A phenylalanine on a short helical stretch was the landmark of the site studied here, on NADH-quinone oxidoreductase subunit 2 from Clostridia. Beside it lay alanine, leucine and methionine side chains, a nonpolar patch bordered by lysine and arginine. The binder was a helical miniprotein of 72 residues. Every structure and binding outcome described here came from prediction, and none from measurement.

The target sequence, possibly a single domain of the protein: MDELERERKSEEILAYYGGMDNRGGQELIVALLRELQDIYGCITAGVIERAAAVTGVKPSFIRALVRMYPTLKEAAFLHDIVVCMGKACADQGGRDILSFLQKVLKVRRNGISRDGKVRVRTQSCLKHCGTAPNLLIDGKLYTGVDEEMLTGVLKNQFHLGL

The starting binder: GFEELYKVDFIVKYSDDLEDQKIALKKLIKYYNDNKDYYEKYASEEDVSYLHESYYFNRNMLLDLIEDLENQ

Co-folded model of the target and the binder:
Amino acid sequence: MDELERERKSEEILAYYGGMDNRGGQELIVALLRELQDIYGCITAGVIERAAAVTGVKPSFIRALVRMYPTLKEAAFLHDIVVCMGKACADQGGRDILSFLQKVLKVRRNGISRDGKVRVRTQSCLKHCGTAPNLLIDGKLYTGVDEEMLTGVLKNQFHLGL
Amino acid sequence: GFEELYKVDFIVKYSDDLEDQKIALKKLIKYYNDNKDYYEKYASEEDVSYLHESYYFNRNMLLDLIEDLENQ
Repeated sequence: MDELERERKSEEILAYYGGMDNRGGQELIVALLRELQDIYGCITAGVIERAAAVTGVKPSFIRALVRMYPTLKEAAFLHDIVVCMGKACADQGGRDILSFLQKVLKVRRNGISRDGKVRVRTQSCLKHCGTAPNLLIDGKLYTGVDEEMLTGVLKNQFHLGL
Repeated sequence: GFEELYKVDFIVKYSDDLEDQKIALKKLIKYYNDNKDYYEKYASEEDVSYLHESYYFNRNMLLDLIEDLENQ
């Protein structure tokens, strides 16, 4: 389904639910979110704002609903960073690299950056302990990483405003 | 009834005031603790289920909303 077809279907769905008398009711909001998720694969920030507009509830309520319903997938992160935290890697800079990423990206309790674009998680062994600190960025191994290299990736490859 | 639960539903949907969320959370917890044993003893199974489900849902919702507002 191309983007124009997605937008056409989503507009029809939004108009249908927005015309309902009980459009602020939880069950209707969840049904709307499920139909939009079927189109986009997850509940993006744009889906949240549009659903809030047609139902009359605040966007933060919809974000909290998404967190509470296991079948609703919060907006997919665009990038995945896995920091090696096996004992040797953690002791050889892995902890410092994890702390740097968490601070710079303002990572929340679910492991996702404040802007929703990056997931930061850990793994106990990447099988490259001799080249610590090691991490996977979008599945690709990076070895001997430091803060300067990571800042470059975040700014130049992820296009984040650091 | 469930008047306190309905008040919380309004707050979670429409209020952006951090203090409203905190007050609603405290009142919800007190309401639940004050009433759960009575409902379990005297109310219908349907009403007991609604009380428990609504409590846990609204409590978790308020905690998320408070966290979001505090982290702005």

In the starting model, the end of the binder's first helix met the loop just before the target's F61. Binder K13 lay against target V57 and F61 and hydrogen-bonded to the backbones of G24 and K58, while binder V12 and S15 also bonded to K58. The binder's third helix laid F57, M61 and L65 across the site, and its E67 and D68 paired with target R109 and R67, respectively. Each candidate carried one swap and was compared with the working design, the best found up to that point.

## Candidate 1: E4I

E4I replaced a glutamate early in the binder's first helix that had no steady contact with the target. When it came to predicted binding, this candidate did better. The isoleucine made no steady contact either, so the interface did not explain the gain, and an effect on the binder's own fold was only a possibility. E4I entered the working design.

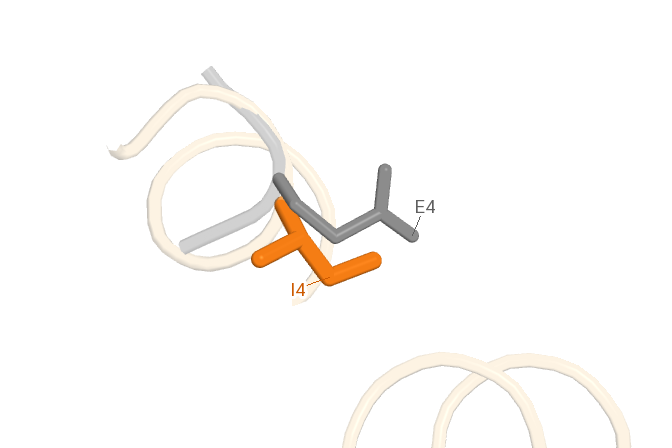
E4I, with the old side chain in gray and the new one in orange; target residues, blue in these close-ups, are too distant to appear here. Here and below, any dashes link polar atoms that lie close in one sampled model; only those that persist from model to model count as bonds in the text.

## Candidate 2: L65Q

L65Q put a polar amide in the binder's third helix, where leucine had rested against target K58 and S60. Swapped into the working design, it impaired predicted binding. The glutamine only grazed target K58, S60 and F61, and a backbone hydrogen bond to K58 shifted from binder V12 to I11. Leucine probably fitted against the lysine's hydrocarbon stem more snugly, and it was retained.

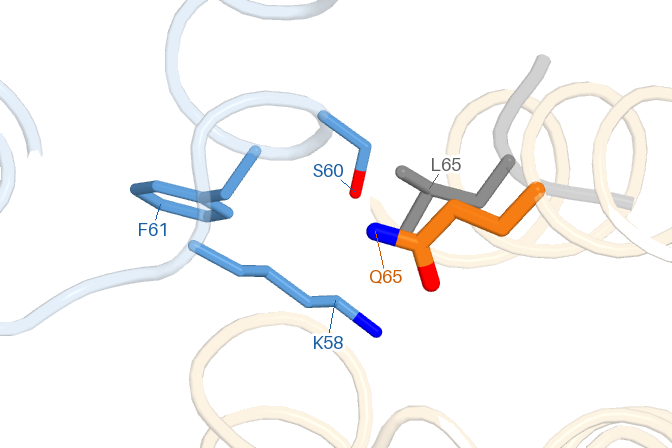
L65Q beside target K58, S60 and F61.

## Candidate 3: D64N

D64N neutralized a third-helix aspartate that had touched target A64 and formed a salt bridge with target R67. Once it was in the sequence, predicted affinity was far lower, and no reliable bound arrangement emerged. Asparagine, similar in size but uncharged, presumably gave up the salt bridge while offering nothing in exchange. The swap was dropped.

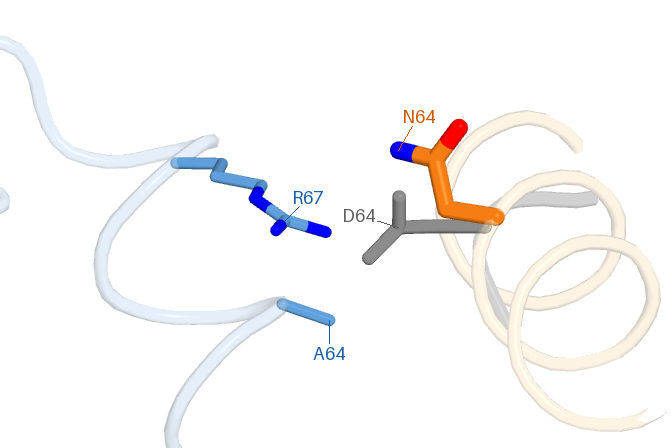
D64N laid onto the earlier pose, near target A64 and R67.

## Candidate 4: L65D

L65D placed a negative charge where the binder's leucine had lain against target K58 and S60. This variant was predicted to bind worse, although the aspartate formed a salt bridge with K58 and a hydrogen bond with S60.

The surrounding contacts shifted. Binder I11, Y14 and F57 gained contacts with target K58, G56 and F61, respectively, but binder F57 left target Q26, and binder M61 left target L65 and M68. The new polar bonds apparently did not repay the lost packing, and leucine stayed.

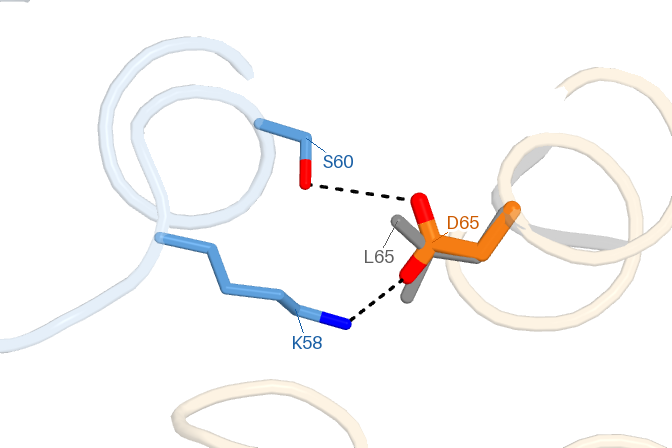
L65D with target K58 and S60, the old binder laid onto the new pose.

## Candidate 5: M61S

M61S shortened the third-helix methionine that had spread across target F61, A64, L65 and M68. With this swap, the complex was predicted to form far less readily, and the binder could not be placed with confidence. A small polar serine probably left the middle of the nonpolar patch uncovered. The working design kept methionine.

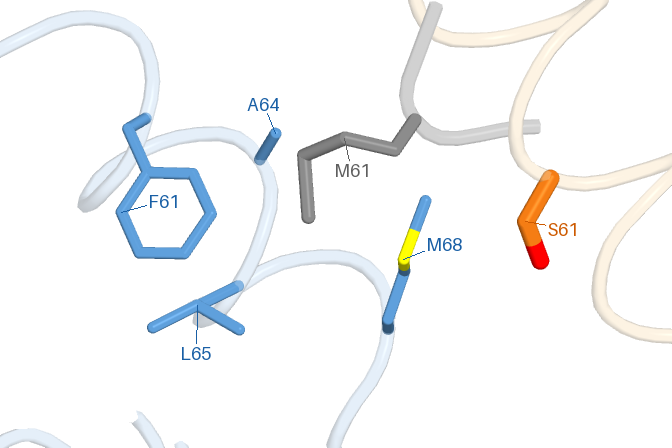
M61S laid onto the earlier pose, facing target F61, A64, L65 and M68.

## Candidate 6: L65V

L65V substituted a smaller nonpolar residue for the binder leucine that touched target K58 and S60. Here, predicted binding became far worse, and the model gave no dependable pose. Valine is shorter and branches next to the backbone, which suits helices less well. Together with the glutamine and aspartate results, this suggested that leucine's reach and shape mattered as well as its nonpolar character. Valine was not adopted.

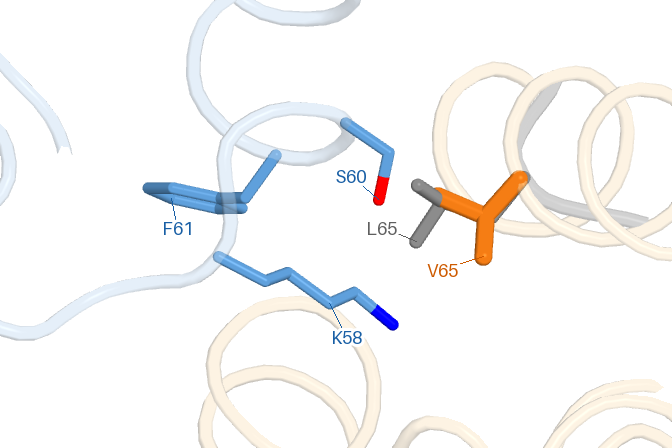
L65V laid onto the earlier pose, near target K58, S60 and F61.

## Candidate 7: Q21D

Q21D changed a glutamine in the binder's second helix that had only brushed target K58. Introduced into the working design, it severely impaired predicted binding and left the binder's placement uncertain. So faint a contact did not account for the loss, and an acid near a lysine was evidently no guarantee of attraction. Glutamine remained.

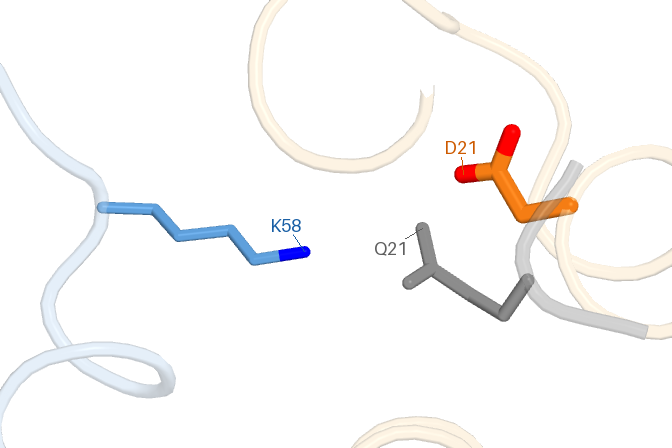
Q21D laid onto the earlier pose, near target K58.

## Candidate 8: Y14E

Y14E exchanged the tyrosine at the end of the binder's first helix, which had leaned on target V57, for an acid. With glutamate in the sequence, computed affinity was much lower, and no credible complex was found. A charged, flexible chain was probably a poor substitute for a broad ring against the valine. The swap was discarded.

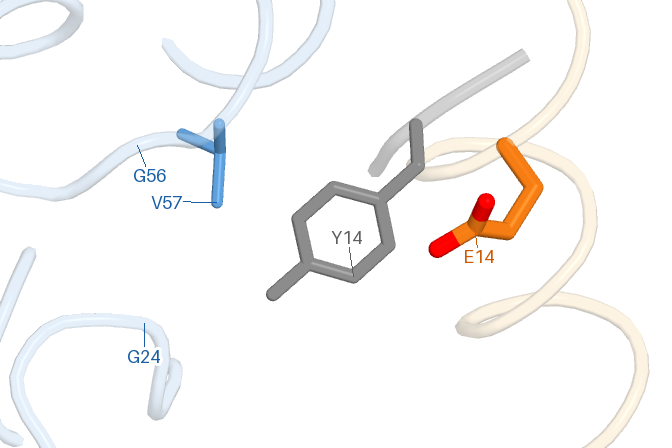
Y14E laid onto the earlier pose, near target G24, G56 and V57.

## Candidate 9: Y14K

Y14K put a positive charge in place of the same binder tyrosine beside target V57. The variant was predicted to bind far worse, again without a settled pose. Since both charges fared badly, the likelier cause was loss of the ring, which may have both covered V57 and steadied the neighboring binder residues that bonded to the target's loops. Tyrosine was kept.

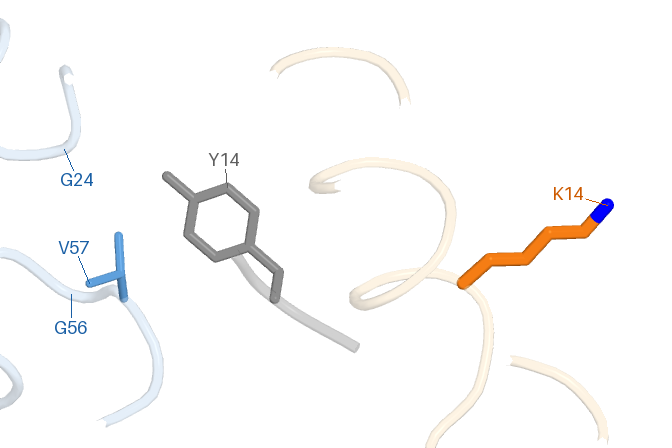
Y14K laid onto the earlier pose, near target G24, G56 and V57.

## Candidate 10: N60D

N60D gave a charge to a third-helix asparagine that had made glancing contact with target M68. After this swap, the complex was expected to form much less readily, and its geometry was unresolved. A carboxylate beside a nonpolar methionine may have been costly to strip of water, though the slight original contact gave little evidence. The working design was unchanged.

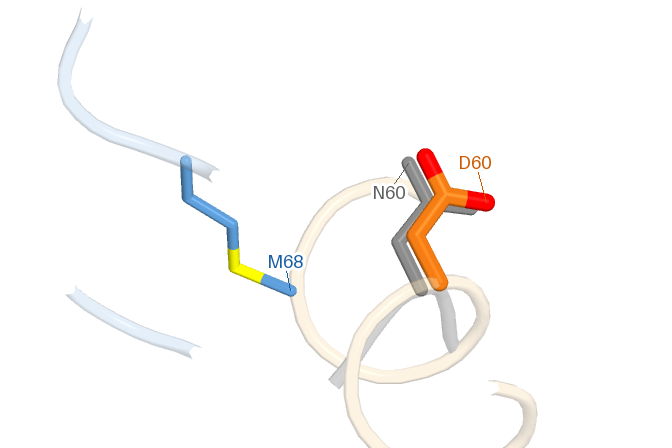
N60D laid onto the earlier pose, near target M68.

## Candidate 11: D64L

D64L put a nonpolar side chain in place of the binder aspartate that touched target A64 and paired with target R67. For this candidate, predicted binding improved. The leucine covered target A64 and M68, while binder F57 gained contact with target Y69 and binder N60 settled against M68.

The salt bridge was therefore dispensable. Leucine seemed to repay its loss by extending the nonpolar face of the helix, something the polar asparagine could not do. D64L joined E4I in the working design.

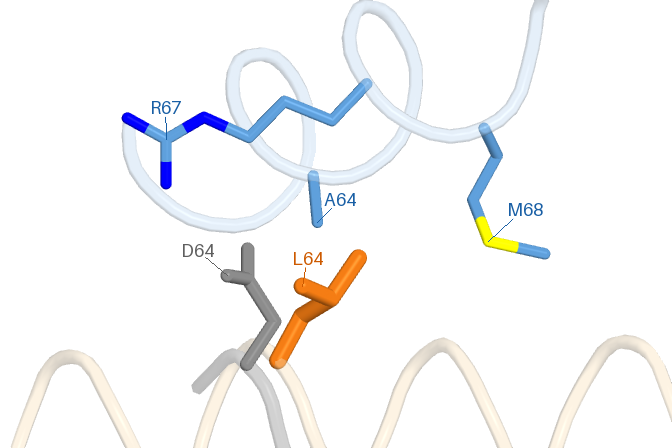
D64L against target A64, R67 and M68.

## Candidate 12: N60Y

N60Y introduced a large ring where the binder's asparagine now rested on target M68. Placed in the working design, it left predicted binding about the same. The tyrosine only skimmed M68, and binder L64 picked up contact with target R67. The ring apparently found room but little to grip, so asparagine stayed.

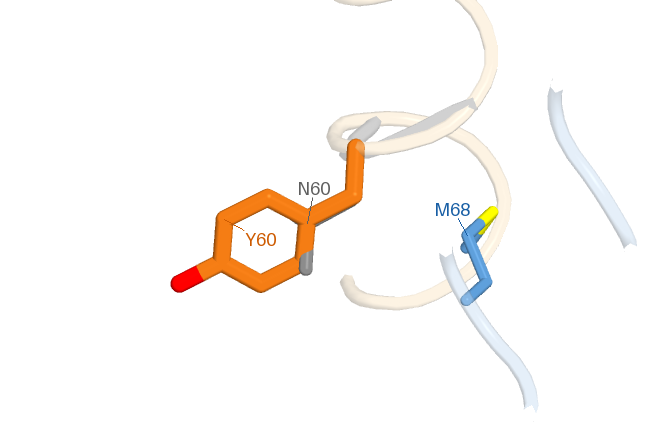
N60Y beside target M68.

## Candidate 13: L64F

L64F enlarged the binder leucine that covered target A64 and M68. Once phenylalanine was present, predicted affinity was essentially unchanged. The ring kept those contacts and also reached target R67. Either sizable nonpolar residue seemed able to cover this part of the patch, and the working design retained leucine.

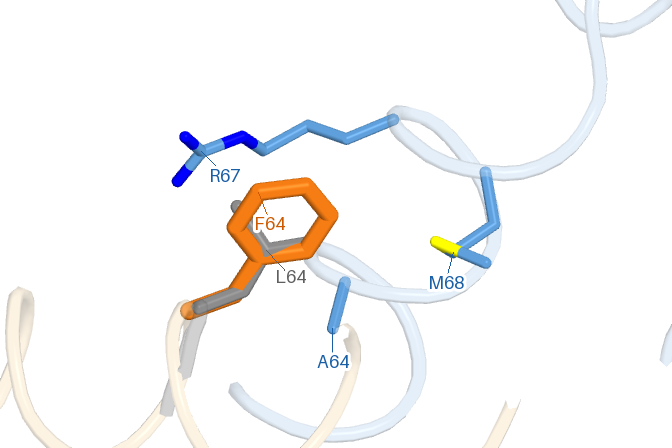
L64F against target A64, R67 and M68.

## Candidate 14: D68E

D68E lengthened an acid late in the binder's third helix, which by then formed salt bridges with target R63 and R67. The variant was predicted to bind better. The glutamate paired with R63 alone, binder L64 came to lie against target R67, and binder V12 lost its backbone hydrogen bond to target K58.

The gain thus came without added polar bonds. The longer side chain may have met R63 more comfortably, and glutamate also favors helices more than aspartate does. D68E was carried forward with E4I and D64L.

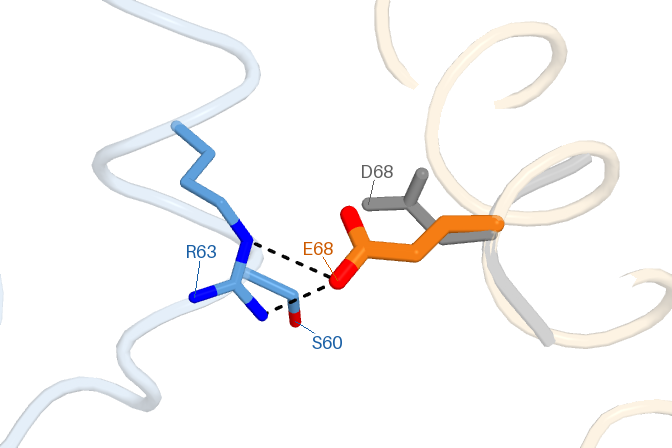
D68E with target S60 and R63, the old binder laid onto the new pose.

## Candidate 15: I11L

I11L moved the branch point of a first-helix side chain whose residue had scarcely touched target K58. With this swap, the complex was predicted to form less readily. Leucine touched K58 just as lightly, and binder D16 gained a salt bridge to that lysine. These contacts did not explain the decline, and isoleucine was retained.

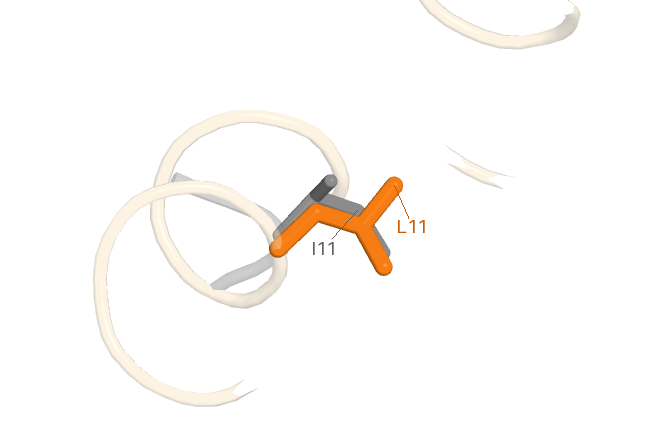
I11L, with no target residue close enough to be drawn.

## Candidate 16: N60I

N60I put a branched nonpolar residue in place of the binder asparagine lying on target M68. In this case, predicted binding became far worse. Isoleucine still touched M68, but binder F57 lost target Y69 and binder L64 lost target R67. Because the bulkier tyrosine had been tolerated, size was an unlikely cause; branching next to the backbone may have unsettled the helix. The swap was not kept.

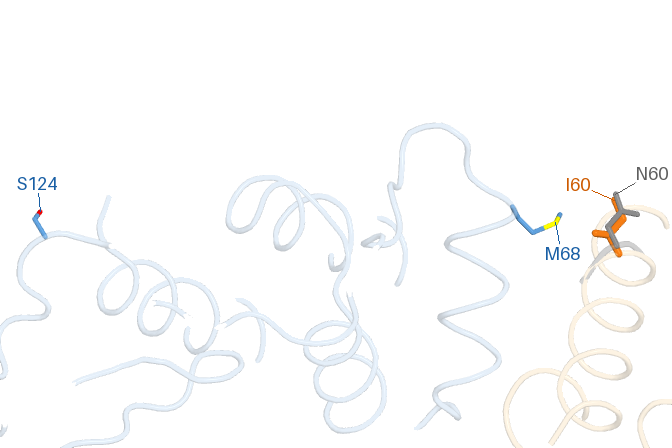
N60I near target M68 and S124.

## Candidate 17: M61L

M61L replaced the binder methionine spanning target F61, A64, L65 and M68 with a more compact nonpolar residue. Swapped in, it did not appreciably alter predicted binding. Leucine held target F61 and M68 but no longer reached A64 or L65, and binder N60 slipped off M68. Covering the phenylalanine and methionine apparently sufficed. With no clear gain, the binder kept M61.

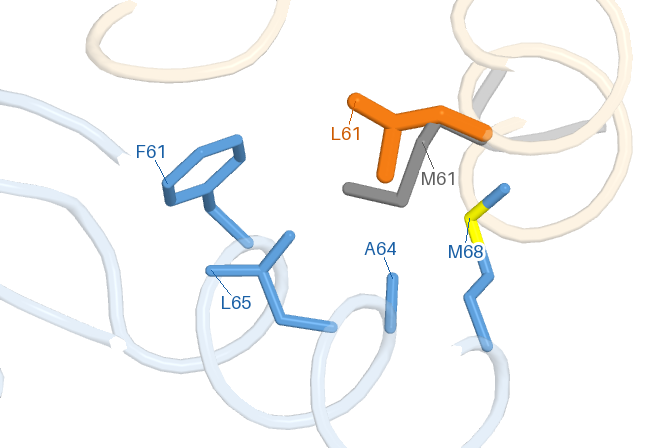
M61L facing target F61, A64, L65 and M68.

## Candidate 18: M61I

M61I offered isoleucine to the same patch, where binder methionine touched target F61, A64, L65 and M68. With it in the sequence, expected affinity stayed about level. Isoleucine reached all but L65, and binder V12 regained its backbone hydrogen bond to target K58. Set beside serine and leucine, this suggested a need for nonpolar bulk with some freedom of shape. Methionine again remained.

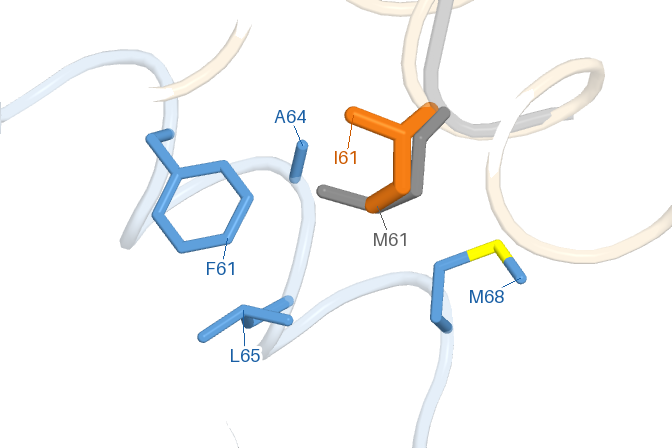
M61I facing target F61, A64, L65 and M68.

## Candidate 19: E67Y

E67Y replaced a third-helix glutamate that, in the working design, made only marginal contact with target R67. The variant was predicted to bind far worse, with no trustworthy pose. Losing a negative charge near the target's arginines may have contributed, but the contacts alone did not explain so large an effect. The swap was left out.

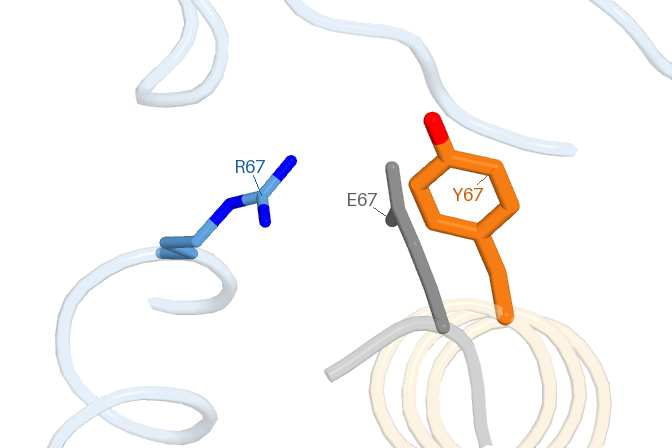
E67Y laid onto the earlier pose, near target R67.

## The resulting design

The best design overall carried E4I+D64L+D68E. It was predicted to bind far better than the starting binder, with a confidently modelled interface.

Its sequence: GFEILYKVDFIVKYSDDLEDQKIALKKLIKYYNDNKDYYEKYASEEDVSYLHESYYFNRNMLLLLIEELENQ

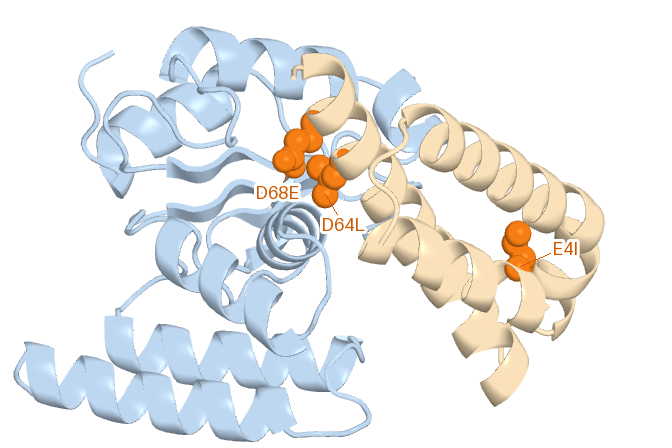
The whole final complex, with the target in pale blue, the binder in pale orange and the side chains that differ from the start as orange spheres.

## What the target wanted

The predictions favored a nonpolar third-helix face over the target's F61, A64, L65 and M68. Binder position 61 needed nonpolar bulk, with methionine, leucine and isoleucine about equal. Position 64 did best with leucine or phenylalanine, even at the cost of a salt bridge, and position 65 preferred leucine against target K58 and S60. Binder F57, never varied, extended this face to target Q26 and Y69.

At the other side of the site, the models had binder K13 and S15 hydrogen-bonding to the target's loops, V12 resting on target F61, and tyrosine as the preferred residue at 14, against target V57. Near the target's arginines, they favored glutamate at binder 68, paired with R63, and keeping the glutamate at 67. Binder position 60 accepted asparagine or tyrosine.

The predictions disfavored serine at binder 61, asparagine at 64, polar or shorter residues at 65, either charge at 14, and aspartate or isoleucine at 60. They also favored I4, I11 and Q21 for reasons the contacts did not reveal. A new salt bridge was no assurance of better predicted binding, particularly when packing on the central patch was lost with it.